# Side-chain swaps in an antibody Fv against ribosomal protein S6

The target was 30S ribosomal protein S6 from Fungi incertae sedis: MPFYELVCISRARLSEPNLADLLRKTATQVMERGGVVRGFENMGEQALPYRMKRHQTYHSEGRYWLMHFDANPNTLTTMDAKLRVDPRVIRHTFIKLGSKLEDVVARPDKT

The starting Fv, with each chain numbered sequentially, was: VH: EVQLVESGGGLVQPGGSLRLSCAASGFSLELYFMSWVRQAPGKGLEWVSLINILGIASYADSVKGRFIISRDNSKNTLYLQMNSLRAEDTAVYYCARRGRGLAFDVWGQGTTVTVSS VL: DIQLTQSPSFLSASVGDRVTITCRASQGIIRFLAWYQQKPGKAPKLLIYGASSLQSGVPSRFSGSGSGTEFKLTISSLQPEDFATYYCQQSYAGTPLTFGQGTRLEIK

Here is the predicted structure of the unmutated complex.
């Protein structure tokens, strides 16, 4: 199962419960499809490199976070679709980190 | 002022039980993977348990079936229920927050558990 | 399980020396390696994450390098406050997470 990094920029000043909901829903999509979430990185609120328009609103700041996970490529398609329609998400990018045969054969346990 | 403070350590007989608490302040515990790491006297660091943001737990083989990690997001507190304690469980127990690079970026001061007859 | 072996286990050096501690993983971990400093009676402190990224508030004399199976922590000019035990830790495997056995650094 390939190893990925999701880089996500959410709306600035989301309440902590609202951000937690977004993180949990994203993690659940991975785990429901047999994947494994390895962790999140919360990188705080930062100015965007340029003003971005998303969901009919312009943004100059965002909340940056990362998720590290193992998933089938088909899972990314579902995640992408969900993140695109979520009004809390300004931008997201998937980065493939590992796809060696050893990584695929040595799948992490779900626990 | 991000802080973790452990409590609940003490002296307990083999076979006994003890519950450790870790109070978090300055951040929301529900946004992070949280872990317990222990250190026996004069020894190195040993990972004990991890809980993800969905509440799914994992354990080192040495404690699996005896220890239960949990958290209460409303109290911003992490717990470790330790059952069937053995002499080799004697250690300082740290709670730790998983941050950037999947590393432990915040640690508590530790609480001491001593298991002896 | 991924074993981490640190070398040396013990090191004695003088103030101003350049010191290097090595951590070797039993299998590839990409760059998911952290370094911690622990002083007697204190909790560990994160120095380096992601093999080479310096944690906020850590002096620039600390640096990390490596990828795959071999990693190094370097202190470019040793200071008296750097007396401590140093641990590497991998977080590439989902579980278990593992630490190196530690390197005790004494200042002459």
């Amino acid at each position: 199962m390939p190893f990925y990094e999701l880089v996500c920029i959410s709306r600035a000043r989301l309440s902590e419960p609202n951000l937690a909901d977004l993180l949990r829903k994203t993690a659940t999509q991975v785990m429901e499809r047999g994947g494994v979430v390895r962790g999140f990185e919360n990188m705080g609120e930062q100015a965007l490199p340029y003003r971005m328009k998303r969901h009919q609103t312009y943004h100059s700041e965002g909340r940056y976070w990362l998720m590290h996970f193992d998933a089938n490529p088909n899972t990314l398609t579902t995640m992408d679709a969900k993140l695109r329609v979520d009004p809390r998400v300004i931008r997201h990018t998937f980065i493939k980190l590992g796809s060696k045969l050893e990584d695929v054969v040595a799948r992490p346990d779900k626990t | 002022e991000v802080q973790l403070v452990e409590s609940g350590g003490g002296l307990v007989q083999p076979g006994g039980s003890l519950r450790l608490s870790c109070a978090a302040s300055g951040f929301s515990l529900e946004l992070y993977f949280m872990s317990w790491v222990r250190q026996a006297p004069g020894k190195g660091l040993e990972w004990v348990s991890l809980i993800n943001i969905l509440g799914i737990a994992s354990y080192a083989d040495s404690v699996k079936g005896r220890f239960i990690i949990s958290r209460d997001n409303s109290k911003n507190t992490l717990y470790l229920q330790m059952n069937s304690l053995r002499a080799e469980d004697t250690a300082v127990y740290y709670c730790a927050r998983r941050g950037r690079g999947l590393a432990f970026d915040v640690w508590g001061q530790g609480t001491t558990v001593t298991v002896s007859s | 399980d991924i074993q981490l072996t640190q070398s040396p286990s013990f090191l004695s050096a003088s103030v101003g020396d350049r010191v290097t501690i090595t951590c070797r993983a039993s299998q590839g971990i990409i760059r998911f390696l952290a370094w911690y400093q622990q002083k007697p009676g204190k909790a560990p402190k994160l120095l380096i994450y992601g093999a080479s990224s310096l944690q906020s508030g850590v002096p620039s004399r600390f640096s990390g390098s490596g990828s795959g199976t071999e990693f190094k922590l370097t202190i470019s000019s040793l200071q008296p406050e750097d007396f401590a035990t140093y641990y590497c830790q991998q977080s590439y495997a989902g579980t278990p997470l593992t630490f190196g056995q530690g390197t005790r650094l004494e200042i002459k």

All structures and outcomes here were computed rather than measured, so every effect on binding is a prediction.

## Round 1: heavy-chain L102F

Heavy-chain L102F made the modelled interaction much weaker. The original leucine, in CDR-H3, lay against target R38 and G39, whereas the phenylalanine variant could not be placed reliably on the target. A rigid ring may have been too bulky so close to the target's strand. The starting design remained the running best.

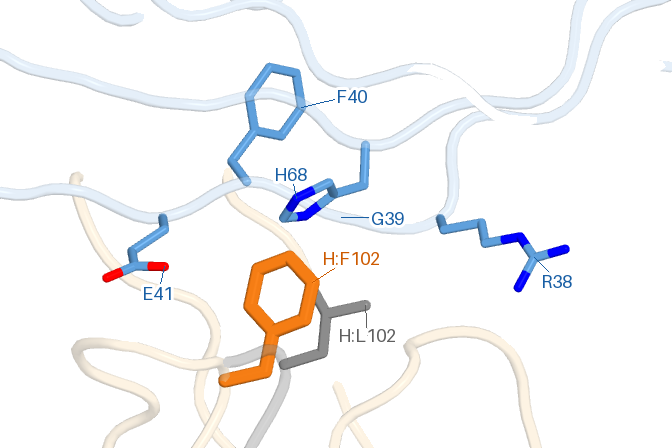
Heavy-chain L102F beside target R38, G39, F40, E41 and H68, with the old side chain in gray, the new one in orange and target residues in blue. Throughout, dashed lines are the polar contacts of just the one model drawn; the discussion ignores those that don't recur across predictions.

## Round 2: heavy-chain Y32M

With heavy-chain Y32M, predicted affinity was lower. This CDR-H1 tyrosine had rested on target N42, and methionine left the binding arrangement uncertain. A flat ring perhaps supported that contact better than a flexible chain could. The swap was dropped.

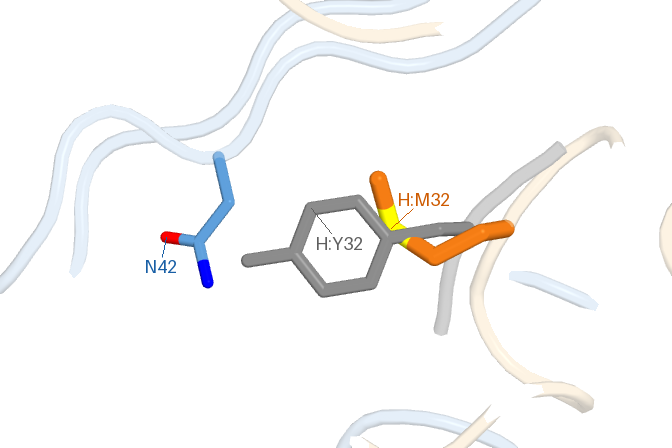
Heavy-chain Y32M next to target N42.

## Round 3: heavy-chain S28R + S58L

The heavy-chain pair S28R + S58L came out far behind in the prediction. S28 in CDR-H1 had contacted target E16, while S58 in CDR-H2 only grazed target T111. An arginine might in principle pair with E16, but the model gave no dependable complex to inspect. Neither swap could be blamed individually, and neither was kept.

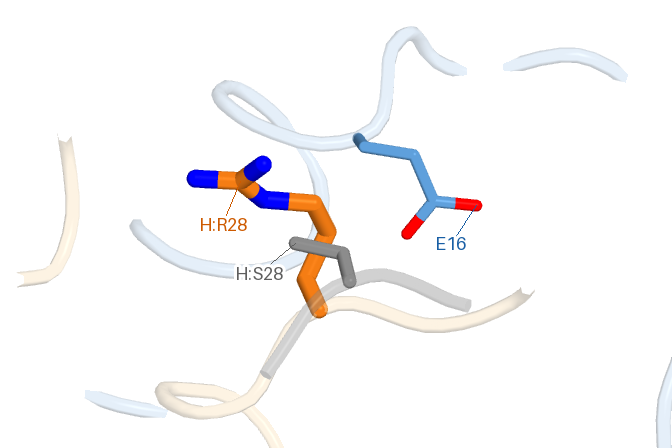
Heavy-chain S28R near target E16.

## Round 4: light-chain G94I

Light-chain G94I strengthened the modelled interaction. The glycine in CDR-L3 had only brushed target P108, while isoleucine settled against target V36. Adding a branched hydrocarbon beside a valine plausibly buried more hydrophobic surface, and it may also have stiffened the loop. This variant became the running best.

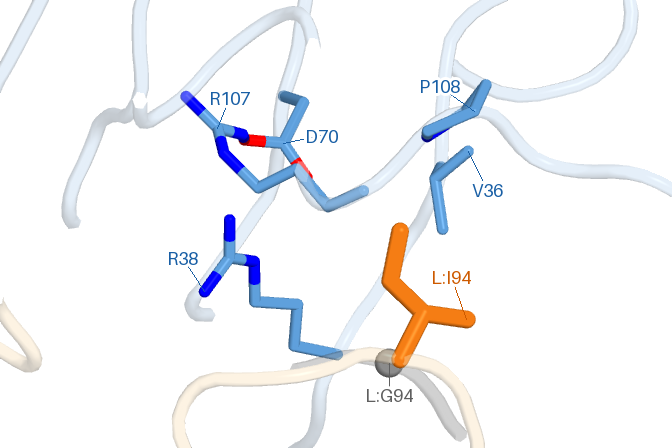
Light-chain G94I among target V36, R38, D70, R107 and P108.

## Round 5: heavy-chain R100L + light-chain S53T

Heavy-chain R100L + light-chain S53T came out ahead in the prediction. In CDR-H3, arginine had lain across target E41 and M43; leucine kept only M43, a natural hydrophobic partner. Light-chain position 53, in CDR-L2, had no lasting target contact as either serine or threonine. Elsewhere, heavy-chain S28 regained the contact with target E16 that it had made in the starting design.

The leucine was the swap at the interface, but the two were never tested apart, so the credit belonged to the pair. Both entered the running best.

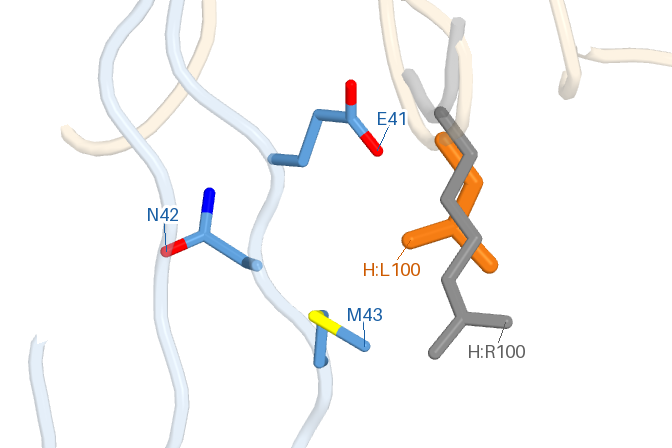
Heavy-chain R100L alongside target E41, N42 and M43.

## Round 6: heavy-chain N52Y

After heavy-chain N52Y, the Fv was much less likely to bind, by the model. The CDR-H2 asparagine had made only glancing contact with target M31, and with tyrosine no convincing complex emerged. Light contact need not mean spare room, and the ring may have crowded the target or the neighboring loop residues. The running best was unchanged.

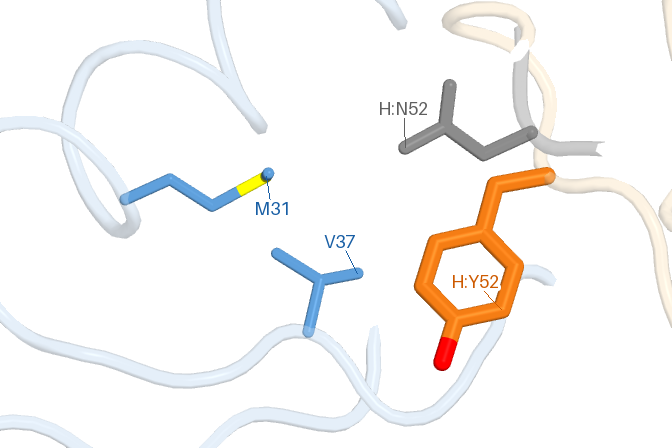
Heavy-chain N52Y with target M31 and V37.

## Round 7: heavy-chain L102K

Predicted affinity was far lower with heavy-chain L102K. In the running best, this leucine sat against target G39 and H68, but the lysine variant found no well-defined placement. Burying a positive charge, particularly near target R38, was probably costly. Together with round 1, this suggested a site suited to a nonpolar side chain of moderate size. Leucine stayed.

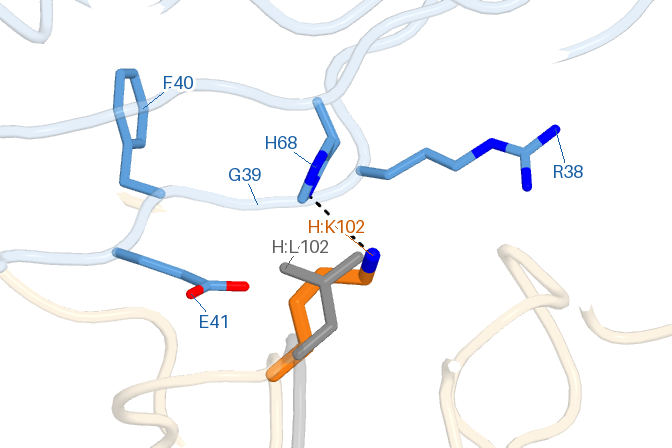
Heavy-chain L102K beside target R38, G39, F40, E41 and H68.

## Round 8: heavy-chain L54Y

Heavy-chain L54Y was expected to hurt binding badly. The CDR-H2 leucine had leaned on target R24. Tyrosine instead hydrogen-bonded to target T28 and lay against both T28 and M31, while light-chain F32 picked up a contact with target L97. However, heavy-chain L31 lost its backbone hydrogen bond to target N42.

The new contacts apparently did not repay the losses at R24 and N42, a reminder to examine the whole interface when judging a swap. The tyrosine was discarded.

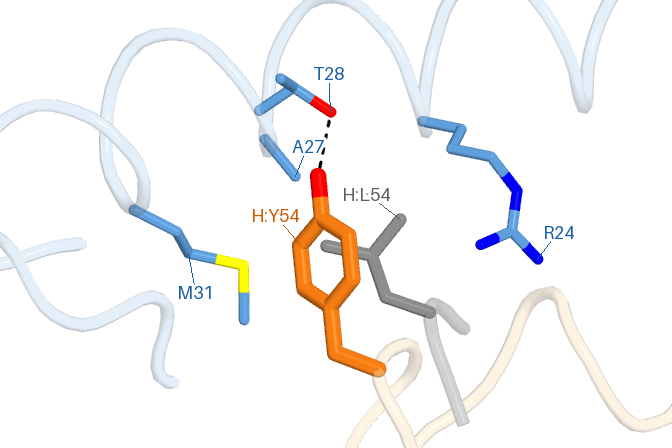
Heavy-chain L54Y facing target R24, A27, T28 and M31.

## Round 9: heavy-chain F33N

The modelled interaction got weaker with heavy-chain F33N. Phenylalanine in CDR-H1 had covered target V37, R38, G39 and F40, while the smaller, polar asparagine only skimmed the last three. Heavy-chain L31 also lost its backbone hydrogen bond to target N42, and light-chain I94 lost a contact with target R38. The ring seemed to help seat the surrounding loops as well as cover the strand, and it was retained.

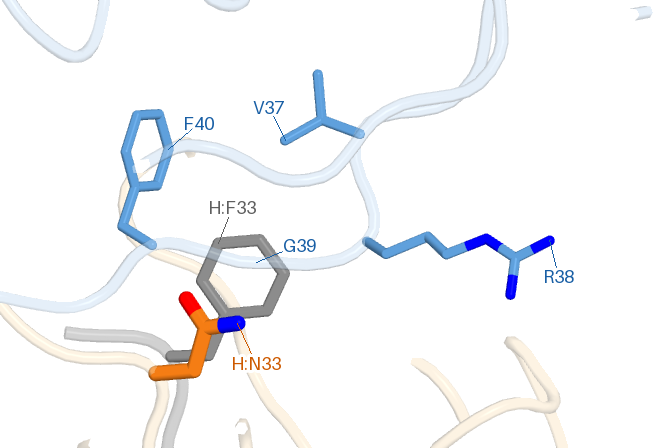
Heavy-chain F33N over target V37, R38, G39 and F40.

## Round 10: heavy-chain L54D

Heavy-chain L54D fell far behind the running best in the prediction. Although the leucine's partner was the positively charged target R24, an acid here yielded no trustworthy bound structure. Arginine also has a hydrocarbon stem, and leucine may have suited that surface better than a short, charged aspartate. The swap was not carried forward.

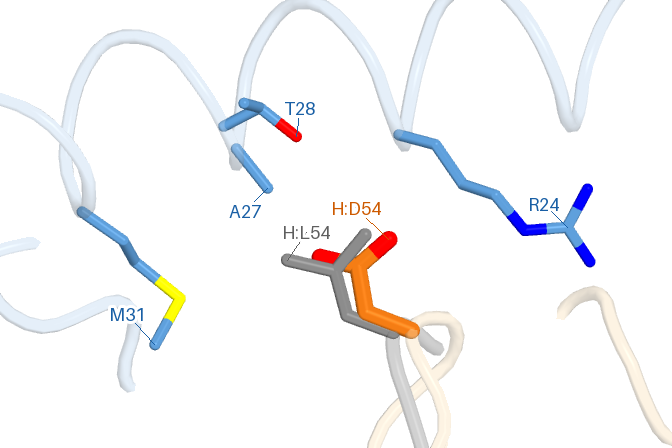
Heavy-chain L54D, overlaid on the earlier design's pose, with target R24, A27, T28 and M31.

## Round 11: heavy-chain N52D

With heavy-chain N52D, predicted affinity was higher. Aspartate only grazed target M31, just as asparagine had, so the contacts did not explain the gain. Unlike the tyrosine of round 6, it preserved the side chain's size, and its charge might have complemented the target's arginines from a distance. The swap joined the running best.

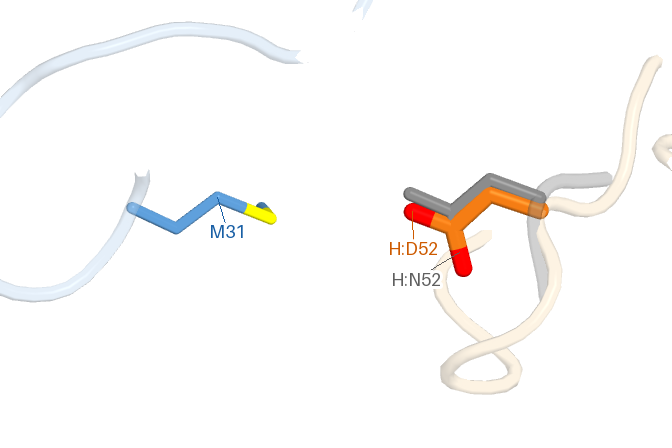
Heavy-chain N52D near target M31.

## Round 12: heavy-chain E30W

Heavy-chain E30W left the modelled interaction far weaker. The CDR-H1 glutamate had touched target A20 and formed a salt bridge with target R24. Tryptophan kept the A20 contact but could not replace the charge pair. Heavy-chain S28 gained a hydrogen bond to target E16, and heavy-chain L54 reached target M31, yet these apparently counted for less than the salt bridge. Glutamate stayed.

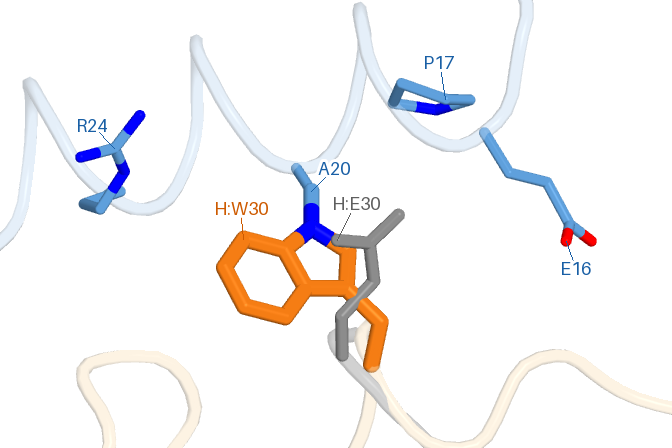
Heavy-chain E30W beside target E16, P17, A20 and R24.

## Round 13: light-chain A93T

Light-chain A93T made the Fv more likely to bind, by the model. Neither alanine nor threonine at this CDR-L3 position touched the target consistently, and the adjacent light-chain I94 lost its contact with target V36. The contacts therefore offered no explanation, though an effect on loop shape was possible. This variant became the running best.

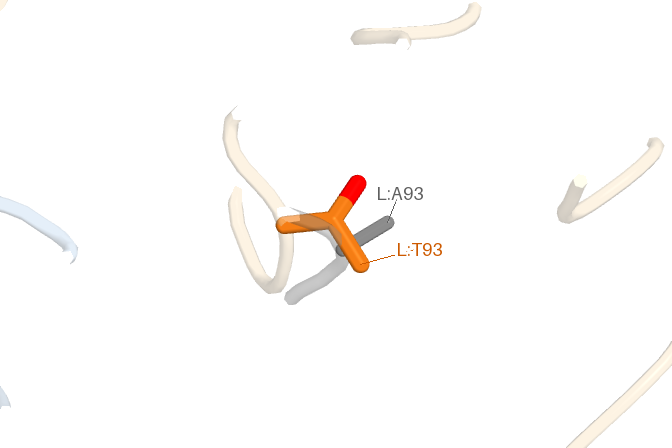
Light-chain A93T, with no target residue near enough to be drawn.

## Round 14: heavy-chain L102I + light-chain F32W

Heavy-chain L102I + light-chain F32W lowered predicted affinity sharply. Heavy-chain L102 had nestled against target R38, G39, F40 and H68, while light-chain F32, in CDR-L1, met target F3, H68 and L97. With both changed, the model could not settle on how the Fv sat. Isoleucine's different branching, tryptophan's larger ring or both may have spoiled the fit around H68. The pair was dropped.

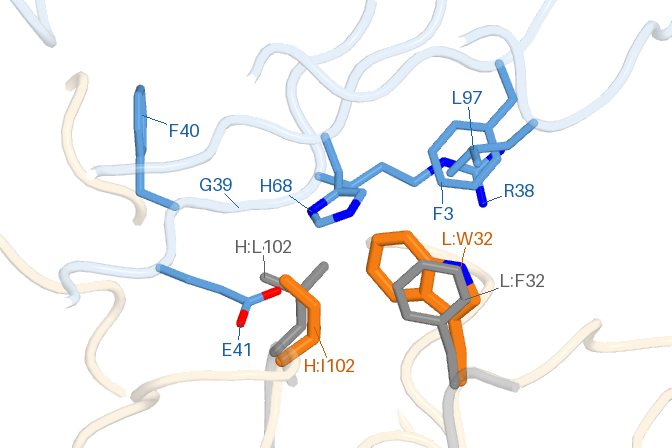
Heavy-chain L102I + light-chain F32W, overlaid on the earlier design's pose, with target F3, R38 to E41, H68 and L97.

## Round 15: heavy-chain L54W

Heavy-chain L54W was expected to hurt binding greatly. Leucine had rested on target R24, whereas the tryptophan variant had no reliable position on the target. With tyrosine and aspartate also disfavored, this spot by the helix seemed to need both modest size and nonpolar character. The running best kept its leucine.

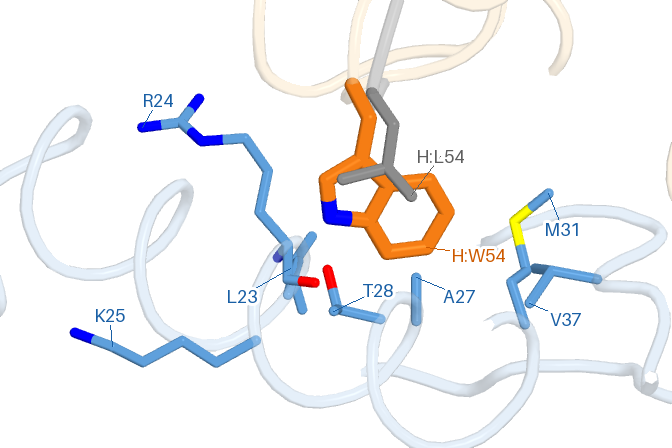
Heavy-chain L54W, overlaid on the earlier design's pose, with target residues including L23, R24, A27, T28 and M31.

## The resulting design

The overall best was the design from round 13, which came out far ahead of the start in the prediction and had a confidently modelled interface. It carried heavy-chain N52D + R100L and light-chain S53T + A93T + G94I.

Its sequence was: VH: EVQLVESGGGLVQPGGSLRLSCAASGFSLELYFMSWVRQAPGKGLEWVSLIDILGIASYADSVKGRFIISRDNSKNTLYLQMNSLRAEDTAVYYCARRGLGLAFDVWGQGTTVTVSS VL: DIQLTQSPSFLSASVGDRVTITCRASQGIIRFLAWYQQKPGKAPKLLIYGASTLQSGVPSRFSGSGSGTEFKLTISSLQPEDFATYYCQQSYTITPLTFGQGTRLEIK

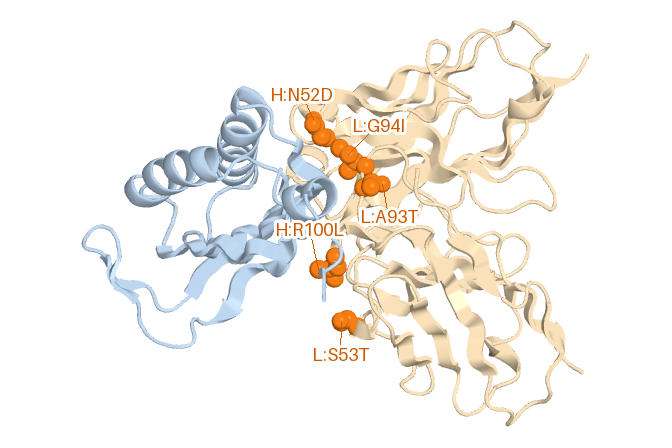
The whole final complex, with the target in pale blue, the Fv in pale orange and side chains that differ from the start as orange spheres.

## What the predictions favored

Along the target strand from V37 to N42, the predictions favored aromatic rings at heavy-chain Y32 and F33 and leucine at heavy-chain 102. Hydrogen bonds involving backbone atoms also tied this strand to heavy-chain L31, R98 and G101 and light-chain Y92. Nearby, light-chain F32 covered target F3, H68 and L97. On the helix, target R24 was best served by an acid at heavy-chain 30 and leucine at heavy-chain 54, with the untested heavy-chain I53 and I56 adding nonpolar contacts along that helix.

The predicted gains came from around this core: a hydrophobic side chain at light-chain 94, a small acid at heavy-chain 52, threonine at light-chain 93, and heavy-chain L100 together with light-chain T53. The predictions argued against aromatic or charged replacements for the heavy-chain leucines at 54 and 102, a bulky ring at heavy-chain 52, removing the rings at heavy-chain 32 and 33, and giving up the salt bridge to target R24.